# Editing a nanobody against a bacterial glutaredoxin

The starting design was a nanobody (VHH) modelled against a bacterial glutaredoxin.

Target sequence: MDVNERIKAVLAEHPIVLFMKGTPEFPMCGFSSRAAQALNESHAQFHAVNVLADPEIRAALPHYANWPTFPQLFIQGELIGGCDIVEDLKASGELARMAADVAGASHA

Starting nanobody: QVQLVETGGGLVQPGGSLRLSCTASGFTKYPLSEHWVRQAPGKGLEWLSGINLINGRIFYADSVKGRFTISRDNAKNTLYLQMNSLQPDDTAVYFCAKGYSFRRPGRFGYWGQGTQVTVSS

The two are predicted to dock like this:
């Protein structure tokens, strides 16, 4: 299966996806740890993809997203940002609002 | 304080073209996605196009794909919508918006006041 199609499938299946090094329970990178913590503190339910366990996604995602580093947060298939942006959105309350909108949305 | 100001609306004949502008001011550090949305008389909001300022990805609604082009001048902090082959059913108030509403037009956090576009034979 083409790796770009696998990325699209993950993004279509889950409203909030964090591509990270490690898992939320056992992060393997400080930036990944901080991004996962920001999502947890915003009470966002999210799907994590451990790119250390999927070398094809790790290699392909920077070109797919036009974003060079990890972590990468996607909401409804749209790139939101990496660690610094996710933390800024958490600090402003916007991350919690975006997560609630996706979880509670009844409109298309 | 944040502000979005649309310009470039007006009266145009069917088949004509118009370019809308939206200048953003007062926004700070992190980029937000920018969008064009319209509301025809007696209709709901219709999302038309967006640009993700983080990675430069551009999206269009099927209804305007091929006729409308979104672009941005980062130095002027100005978003554009080039509208070609305009038809009477393109008559609407056109808004720019910023934020992440995932193409659900009623949920953007920041809106301009809108500019009227009228396409009339």
């Amino acid at each position: 299966m083409d790796v770009n199609e696998r990325i699209k499938a993950v993004l279509a299946e889950h409203p909030i996806v964090l591509f990270m090094k490690g898992t939320p329970e056992f992060p393997m990178c400080g930036f990944s740890s901080r991004a996962a913590q920001a999502l947890n503190e915003s009470h966002a339910q999210f799907h994590a993809v451990n790119v250390l366990a999927d070398p094809e996604i790790r290699a392909a995602l920077p070109h797919y997203a036009n974003w060079p580093t990890f972590p990468q947060l996607f909401i409804q298939g749209e790139l939101i940002g990496g660690c610094d942006i996710v933390e800024d959105l958490k600090a402003s309350g916007e991350l919690a609002r975006m997560a609630a909108d996706v979880a509670g949305a009844s409109h298309a | 304080q944040v502000q979005l100001v649309e310009t470039g609306g007006g009266l145009v004949q069917p088949g004509g073209s118009l370019r809308l502008s939206c200048t953003a001011s007062g926004f700070t550090k992190y980029p937000l996605s920018e969008h064009w949305v319209r509301q025809a008389p007696g209709k709901g909001l219709e999302w038309l196009s967006g640009i993700n300022l983080i990675n430069g990805r551009i999206f269009y609604a099927d209804s305007v794909k091929g006729r409308f082009t979104i672009s941005r001048d980062n130095a002027k902090n100005t978003l554009y919508l080039q509208m070609n082959s305009l038809q009477p059913d393109d008559t609407a108030v056109y808004f720019c918006a910023k934020g992440y509403s995932f193409r659900r037009p009623g949920r953007f956090g920041y809106w301009g006041q809108g500019t009227q576009v009228t396409v009339s034979s």

All structures and outcomes were computed rather than measured, with changes in binding reflecting how each predicted interface was rated. Numbering runs sequentially along each chain, without an antibody scheme.

All three binding loops touched the target. In CDR1, Tyr30 rested on the target's helical Asp88 and Leu89. In CDR2, Ile54 lay against target Trp67, Leu79 and Ile85, while Asn52, Asn55 and Arg57 hydrogen-bonded to the target backbone at Leu79, Ala65 and Tyr64, respectively. In CDR3, Tyr100 covered target Ile80 and Met98, and Phe102 sat among target Ile75, Gln76, Ile80 and Val102.

Each candidate was compared with its parent, the best design so far.

## 1. Y30H/N55Y/R104V

Y30H/N55Y/R104V, spanning all three loops, strongly disfavored predicted binding and was dropped. The parent's Tyr30 had covered target Asp88 and Leu89, its Asn55 had hydrogen-bonded to target Ala65 and Asn66, and its Arg104 had only grazed target Asp101 and Ala105. The candidate had no reliable pose, and the effects of its edits could not be separated.

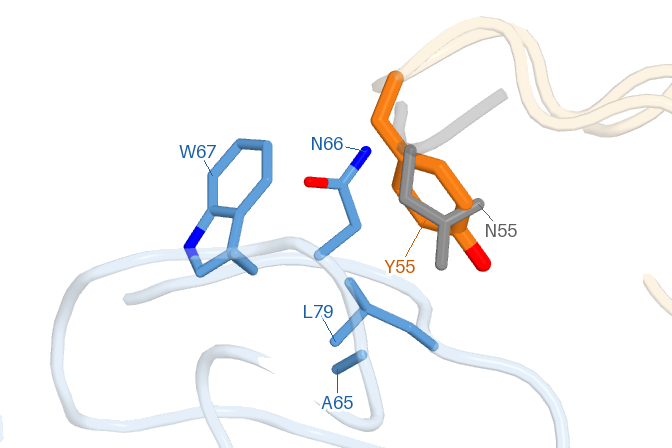
N55Y beside target Ala65, Asn66, Trp67 and Leu79, with the old side chain gray, the new one orange and target residues blue. Only one of the repeated predictions is pictured each time, with dashes for its possible hydrogen bonds; a bond that most other predictions lack is treated as absent in the text.

## 2. G106S

With G106S in CDR3, modelled binding deteriorated, so the parent stayed. Neither residue touched the target steadily. Elsewhere, binder Lys29 and Tyr30 gained a salt bridge and a hydrogen bond to target Asp88, and binder Leu32 met target Ile85. These added contacts did not explain the decline.

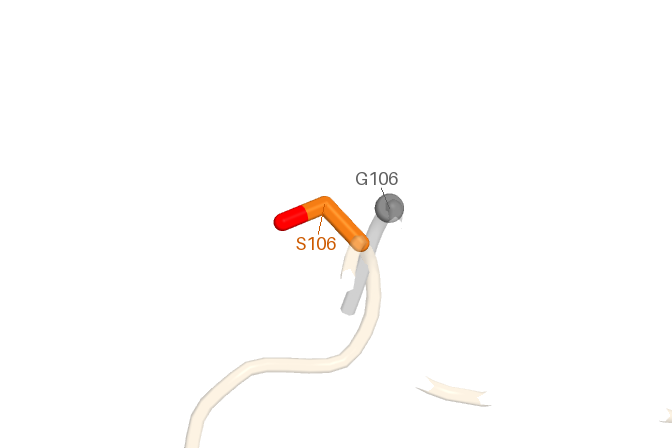
G106S, with no target residue near enough to draw.

## 3. N55L

N55L in CDR2 was a large predicted setback and was discarded. Binder Asn55 had bonded to the backbone of target Ala65, used its own backbone to bond to target Asn66, and nestled against Asn66 and Leu79. The leucine variant could not be placed with confidence. Leucine is similar in size but lacks the amide, which suggested that this site needed a hydrogen-bonding side chain.

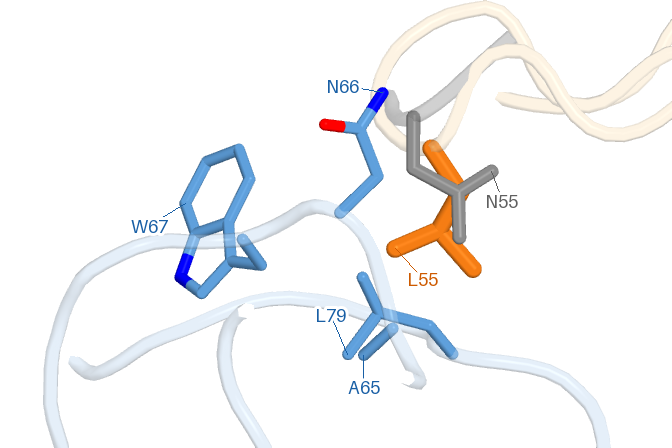
N55L laid onto the parent's pose, near target Ala65, Asn66, Trp67 and Leu79.

## 4. F102G

All told, the F102G variant was predicted to bind more weakly and was not kept. The CDR3 ring had occupied a mostly nonpolar patch formed by target Ile75, Gln76, Ile80 and Val102. With glycine, no dependable pose emerged. Removing the ring probably left that patch uncovered and may also have loosened the loop.

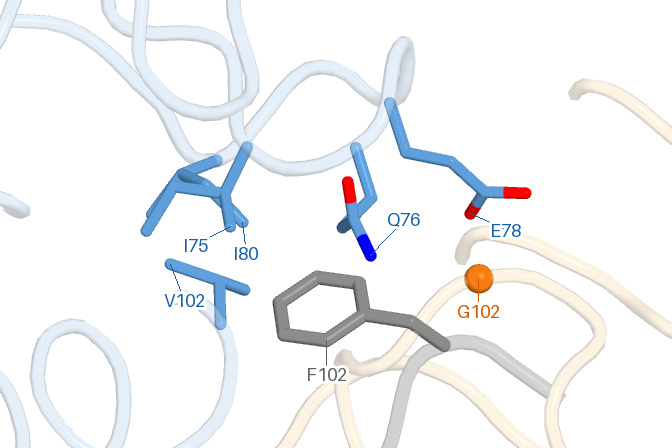
F102G among target Ile75, Gln76, Glu78, Ile80 and Val102.

## 5. N55V

The N55V variant was expected to bind far more weakly than the parent, which stayed. No trustworthy pose replaced the one in which binder Asn55 bonded to target Ala65 and Asn66. Like leucine, valine has no side-chain hydrogen-bond donor. Both results, along with the tyrosine in candidate 1, were consistent with a need for a short polar group here.

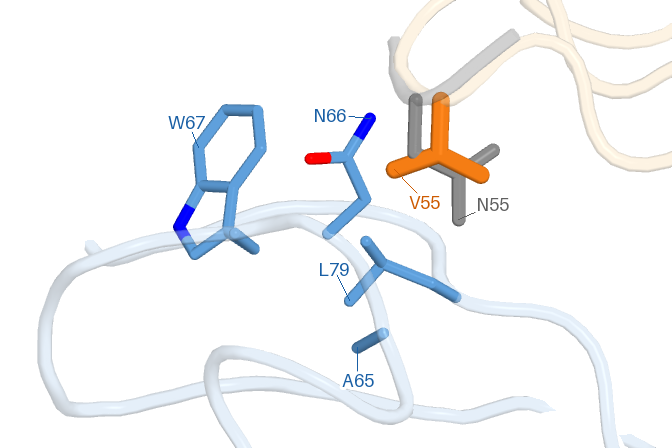
N55V beside target Ala65, Asn66, Trp67 and Leu79.

## 6. R57T

R57T in CDR2 favored predicted binding, and this candidate became the parent. Binder Arg57 had bonded to the backbone of target Tyr64, whereas threonine made no lasting contact. In CDR3, Ser101 and Phe102 gained backbone hydrogen bonds to target Glu78, and Arg103 formed a salt bridge with target Glu94. Binder Ile54 lost touch with target Ile85. The benefit may have come indirectly, through a shift in how the nanobody sat.

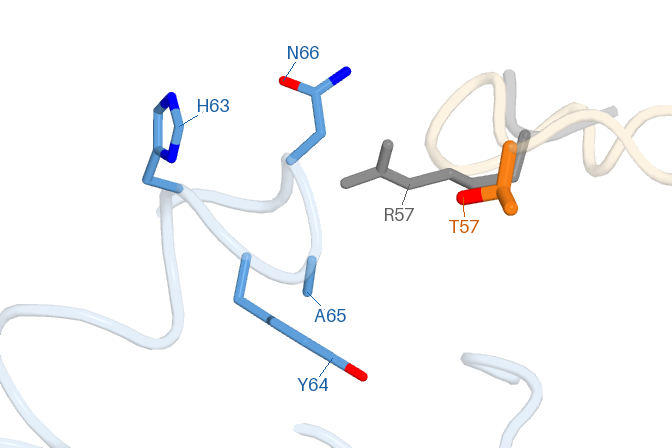
R57T near target His63, Tyr64, Ala65 and Asn66.

## 7. I54T

With I54T, computed binding deteriorated sharply, and the edit was rejected. In CDR2, Ile54 had pressed against target Trp67, Leu79 and Ile80, of which threonine kept only Trp67. Binder Phe102 also lost its bond to target Glu78 and its contact with target Val102, and binder Arg103 lost its salt bridge. A smaller side chain carrying a hydroxyl probably suited this hydrophobic surface poorly.

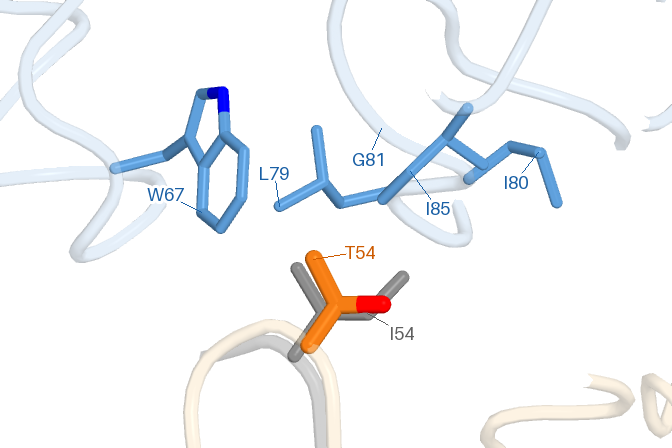
I54T against target Trp67, Leu79, Ile80, Gly81 and Ile85.

## 8. S101Y

S101Y in CDR3 was a predicted setback and was not carried forward. Both residues bonded to target Glu78 through their backbone, so the ring added no contact of its own. Binder Lys29 and Tyr30 gained polar contacts with target Asp88, while target Ile85 gained binder Ile54 as a neighbor and lost binder Pro31. These exchanges gave no clear reason for the outcome.

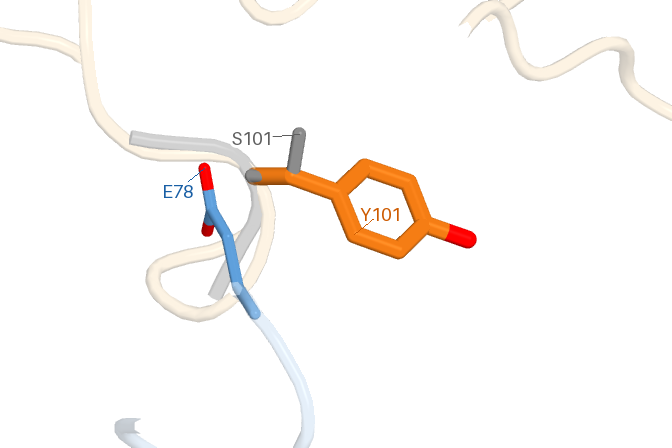
S101Y beside target Glu78.

## 9. G106S

Made this time on the Thr57 parent, the G106S variant was again predicted to bind more weakly and was dropped. The position still had no steady target contact, but binder Phe102 lost its backbone bond to target Glu78. Glycine permits backbone angles that other residues resist, so two declines on different parents suggested a role in shaping CDR3.

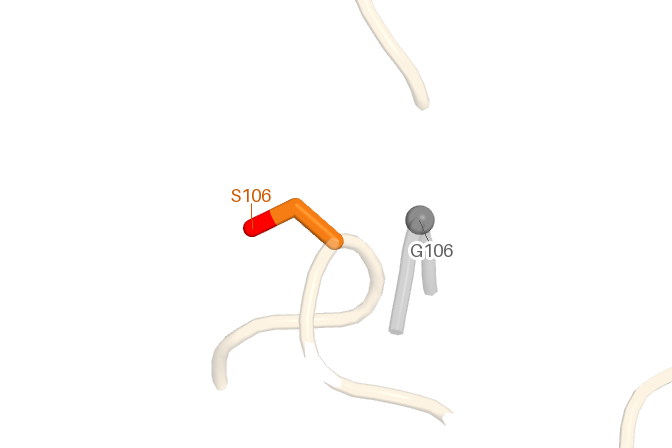
G106S, with no target residue within drawing range.

## 10. S33F/I54V/S101G

The S33F/I54V/S101G variant was expected to bind more strongly and became the parent. In CDR1, Ser33 had hydrogen-bonded to target Glu78, and phenylalanine instead lay across Glu78 and Ile80. Binder Val54 kept target Trp67 and Leu79 and traded Ile80 for Ile85. Binder Gly101 and Phe102 no longer made backbone bonds to target Glu78.

Elsewhere, binder Tyr30 gained a hydrogen bond to target Asp88, binder Phe59 met target Glu78, and binder Tyr100 exchanged target Ile80 for Leu89. Binder Pro31 left target Ile85. Broader packing over the target strand may have outweighed the lost hydrogen bonds, although no single edit could be credited.

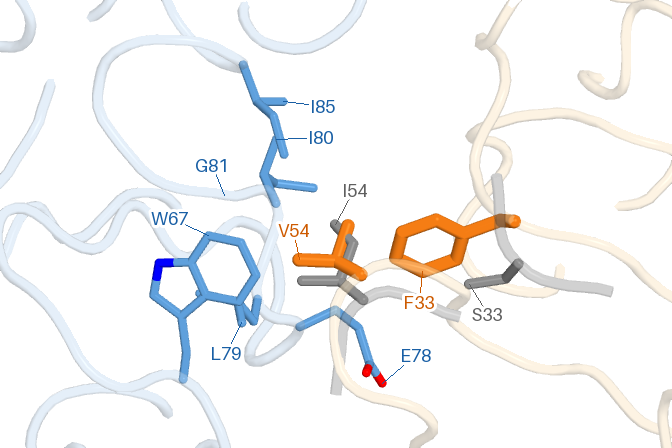
I54V and S33F with target Trp67, Glu78, Leu79, Ile80, Gly81 and Ile85.

## 11. F33V/Y100G/F102M

F33V/Y100G/F102M in CDR1 and CDR3 heavily disfavored modelled binding and was discarded. Binder Phe33 and Phe102 had shared target Glu78 and Ile80, while binder Tyr100 had leaned on the target's helical Leu89, Glu94 and Met98. The candidate yielded no convincing pose. Losing three rings probably stripped away much of the packing surface, though the cost of each remained unknown.

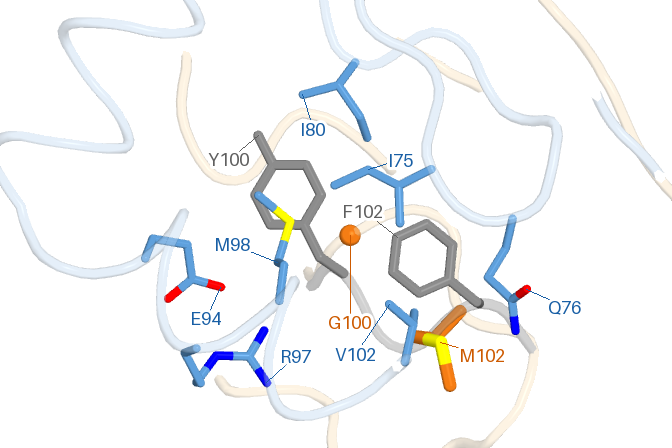
F102M and Y100G laid onto the parent's pose, near target Ile75, Gln76, Ile80, Glu94, Met98 and Val102.

## 12. V54T

With V54T, predicted binding fell far below that of the parent, which was retained. Binder Val54 had contacted target Trp67, Leu79 and Ile85, but the threonine variant's placement was uncertain. Threonine has nearly the shape of valine, with a hydroxyl replacing one methyl. Taken with candidate 7, this pointed to polarity more than size as the problem.

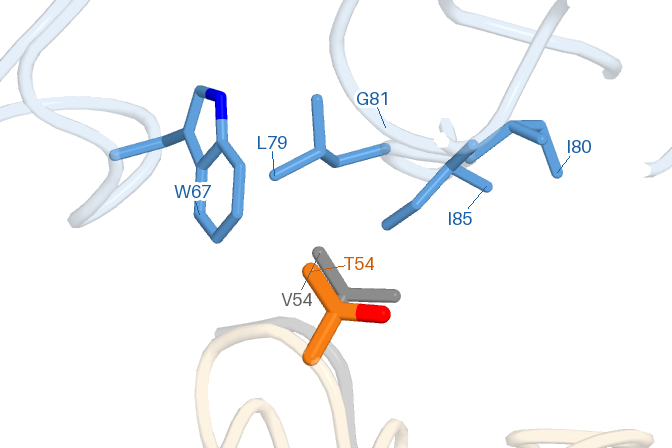
V54T laid onto the parent's pose, against target Trp67, Leu79, Ile80, Gly81 and Ile85.

## 13. F33S/T57R/R107Y

F33S/T57R/R107Y was a major computed setback and was set aside. Binder Ser33 lost the ring's contacts with target Glu78 and Ile80, and binder Phe102 also left Ile80. Binder Arg57 regained the bond to the target's Tyr64 backbone that threonine lacked. In CDR3, Arg107 had formed a salt bridge with target Asp101, whereas tyrosine merely rested against it. Lost packing and lost charge pairing were both plausible causes.

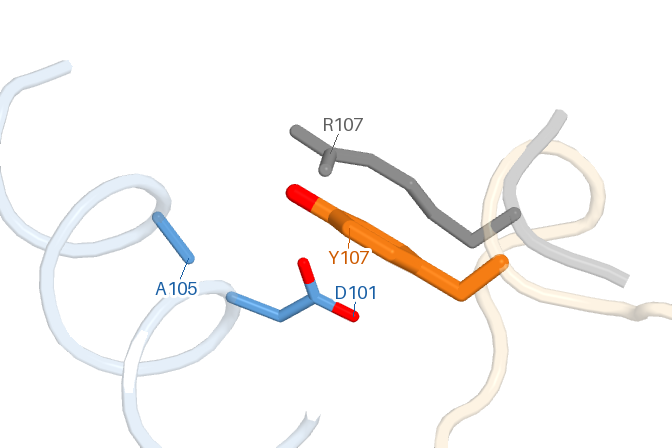
R107Y near target Asp101 and Ala105.

## 14. R107Y

The single R107Y variant was predicted to bind far more weakly and was dropped. Binder Arg107 had paired with Asp101 on a target helix, and without it the complex had no reliable arrangement. A neutral ring cannot form that salt bridge, so the positive charge probably mattered. This edit alone could have accounted for the drop in candidate 13, though its companions may have contributed.

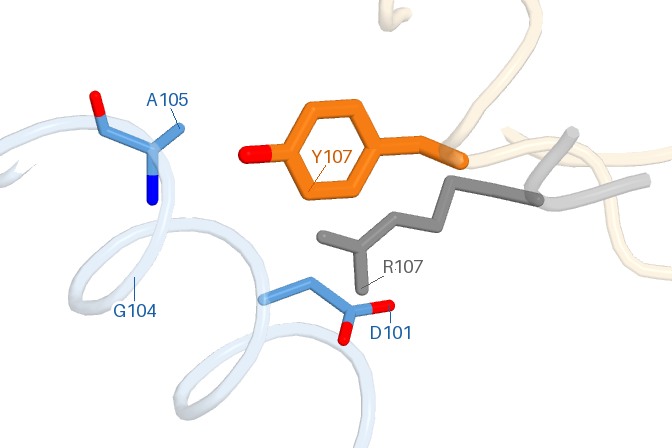
R107Y beside target Asp101, Gly104 and Ala105.

## 15. T57R

The T57R variant was expected to bind more strongly and became the parent. Binder Thr57 had made no steady contact, and arginine only brushed target Gly77, too little to explain the gain. Because the opposite edit had helped in candidate 6, the preference here seemed to depend on the surrounding sequence, which now included S33F/I54V/S101G.

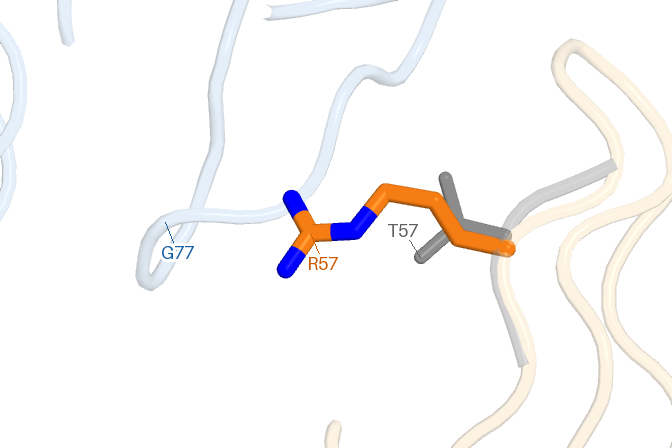
T57R near target Gly77.

## 16. Y30I/Y100A/R107E

Y30I/Y100A/R107E in CDR1 and CDR3 strongly disfavored predicted binding, and the parent stayed. Binder Tyr30 had covered target Ile85, Asp88 and Leu89 and hydrogen-bonded to Asp88. Binder Tyr100 had covered target Leu89, Glu94 and Met98, and binder Arg107 had paired with target Asp101. No credible pose remained. The missing rings and possible repulsion between the new glutamate and target Asp101 could all have contributed.

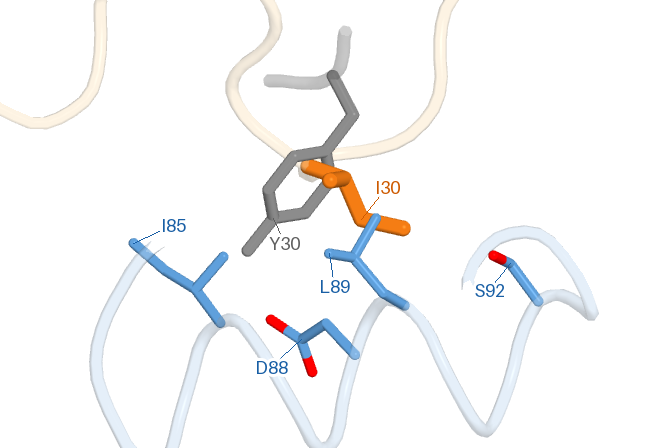
Y30I beside target Ile85, Asp88, Leu89 and Ser92.

## The best design

Candidate 15 ranked best, with far better predicted binding than the start and a moderately confident interface. With arginine restored at binder position 57, its net edits were S33F/I54V/S101G.

Final nanobody: QVQLVETGGGLVQPGGSLRLSCTASGFTKYPLFEHWVRQAPGKGLEWLSGINLVNGRIFYADSVKGRFTISRDNAKNTLYLQMNSLQPDDTAVYFCAKGYGFRRPGRFGYWGQGTQVTVSS

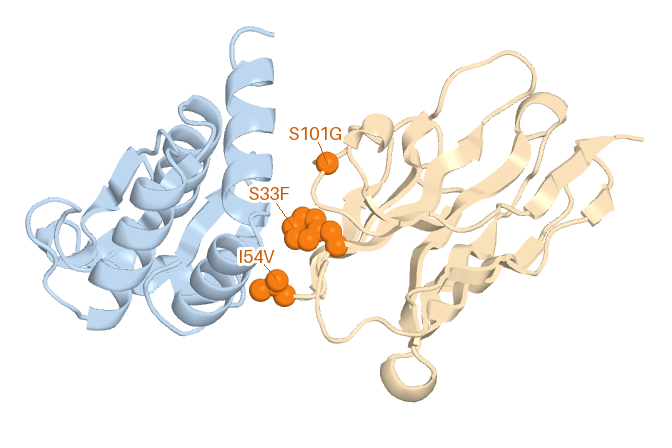
The final complex, with the target pale blue, the binder pale orange and the side chains that differ from the start as orange spheres.

## What this target wants from a binder

The predictions favored nonpolar cover over the target's Glu78 to Ile80 strand and its neighboring helices. Aromatic rings at binder positions 30, 33, 100 and 102 supplied much of it, though only Phe102 was tested alone. Binder position 54 was best served by a branched aliphatic residue, valine or isoleucine, against target Trp67 and Leu79.

Around that core, the predictions favored two polar anchors: the short amide of binder Asn55 at the target's Ala65 backbone, and the positive charge of binder Arg107 opposite target Asp101. Binder position 57 had no fixed preference and needed judging in each background.

The binder changes to avoid, by these predictions, were threonine at 54, nonpolar replacements at 55, tyrosine at 101, serine in place of Gly106, and loss of the ring at 102 or the positive charge at 107.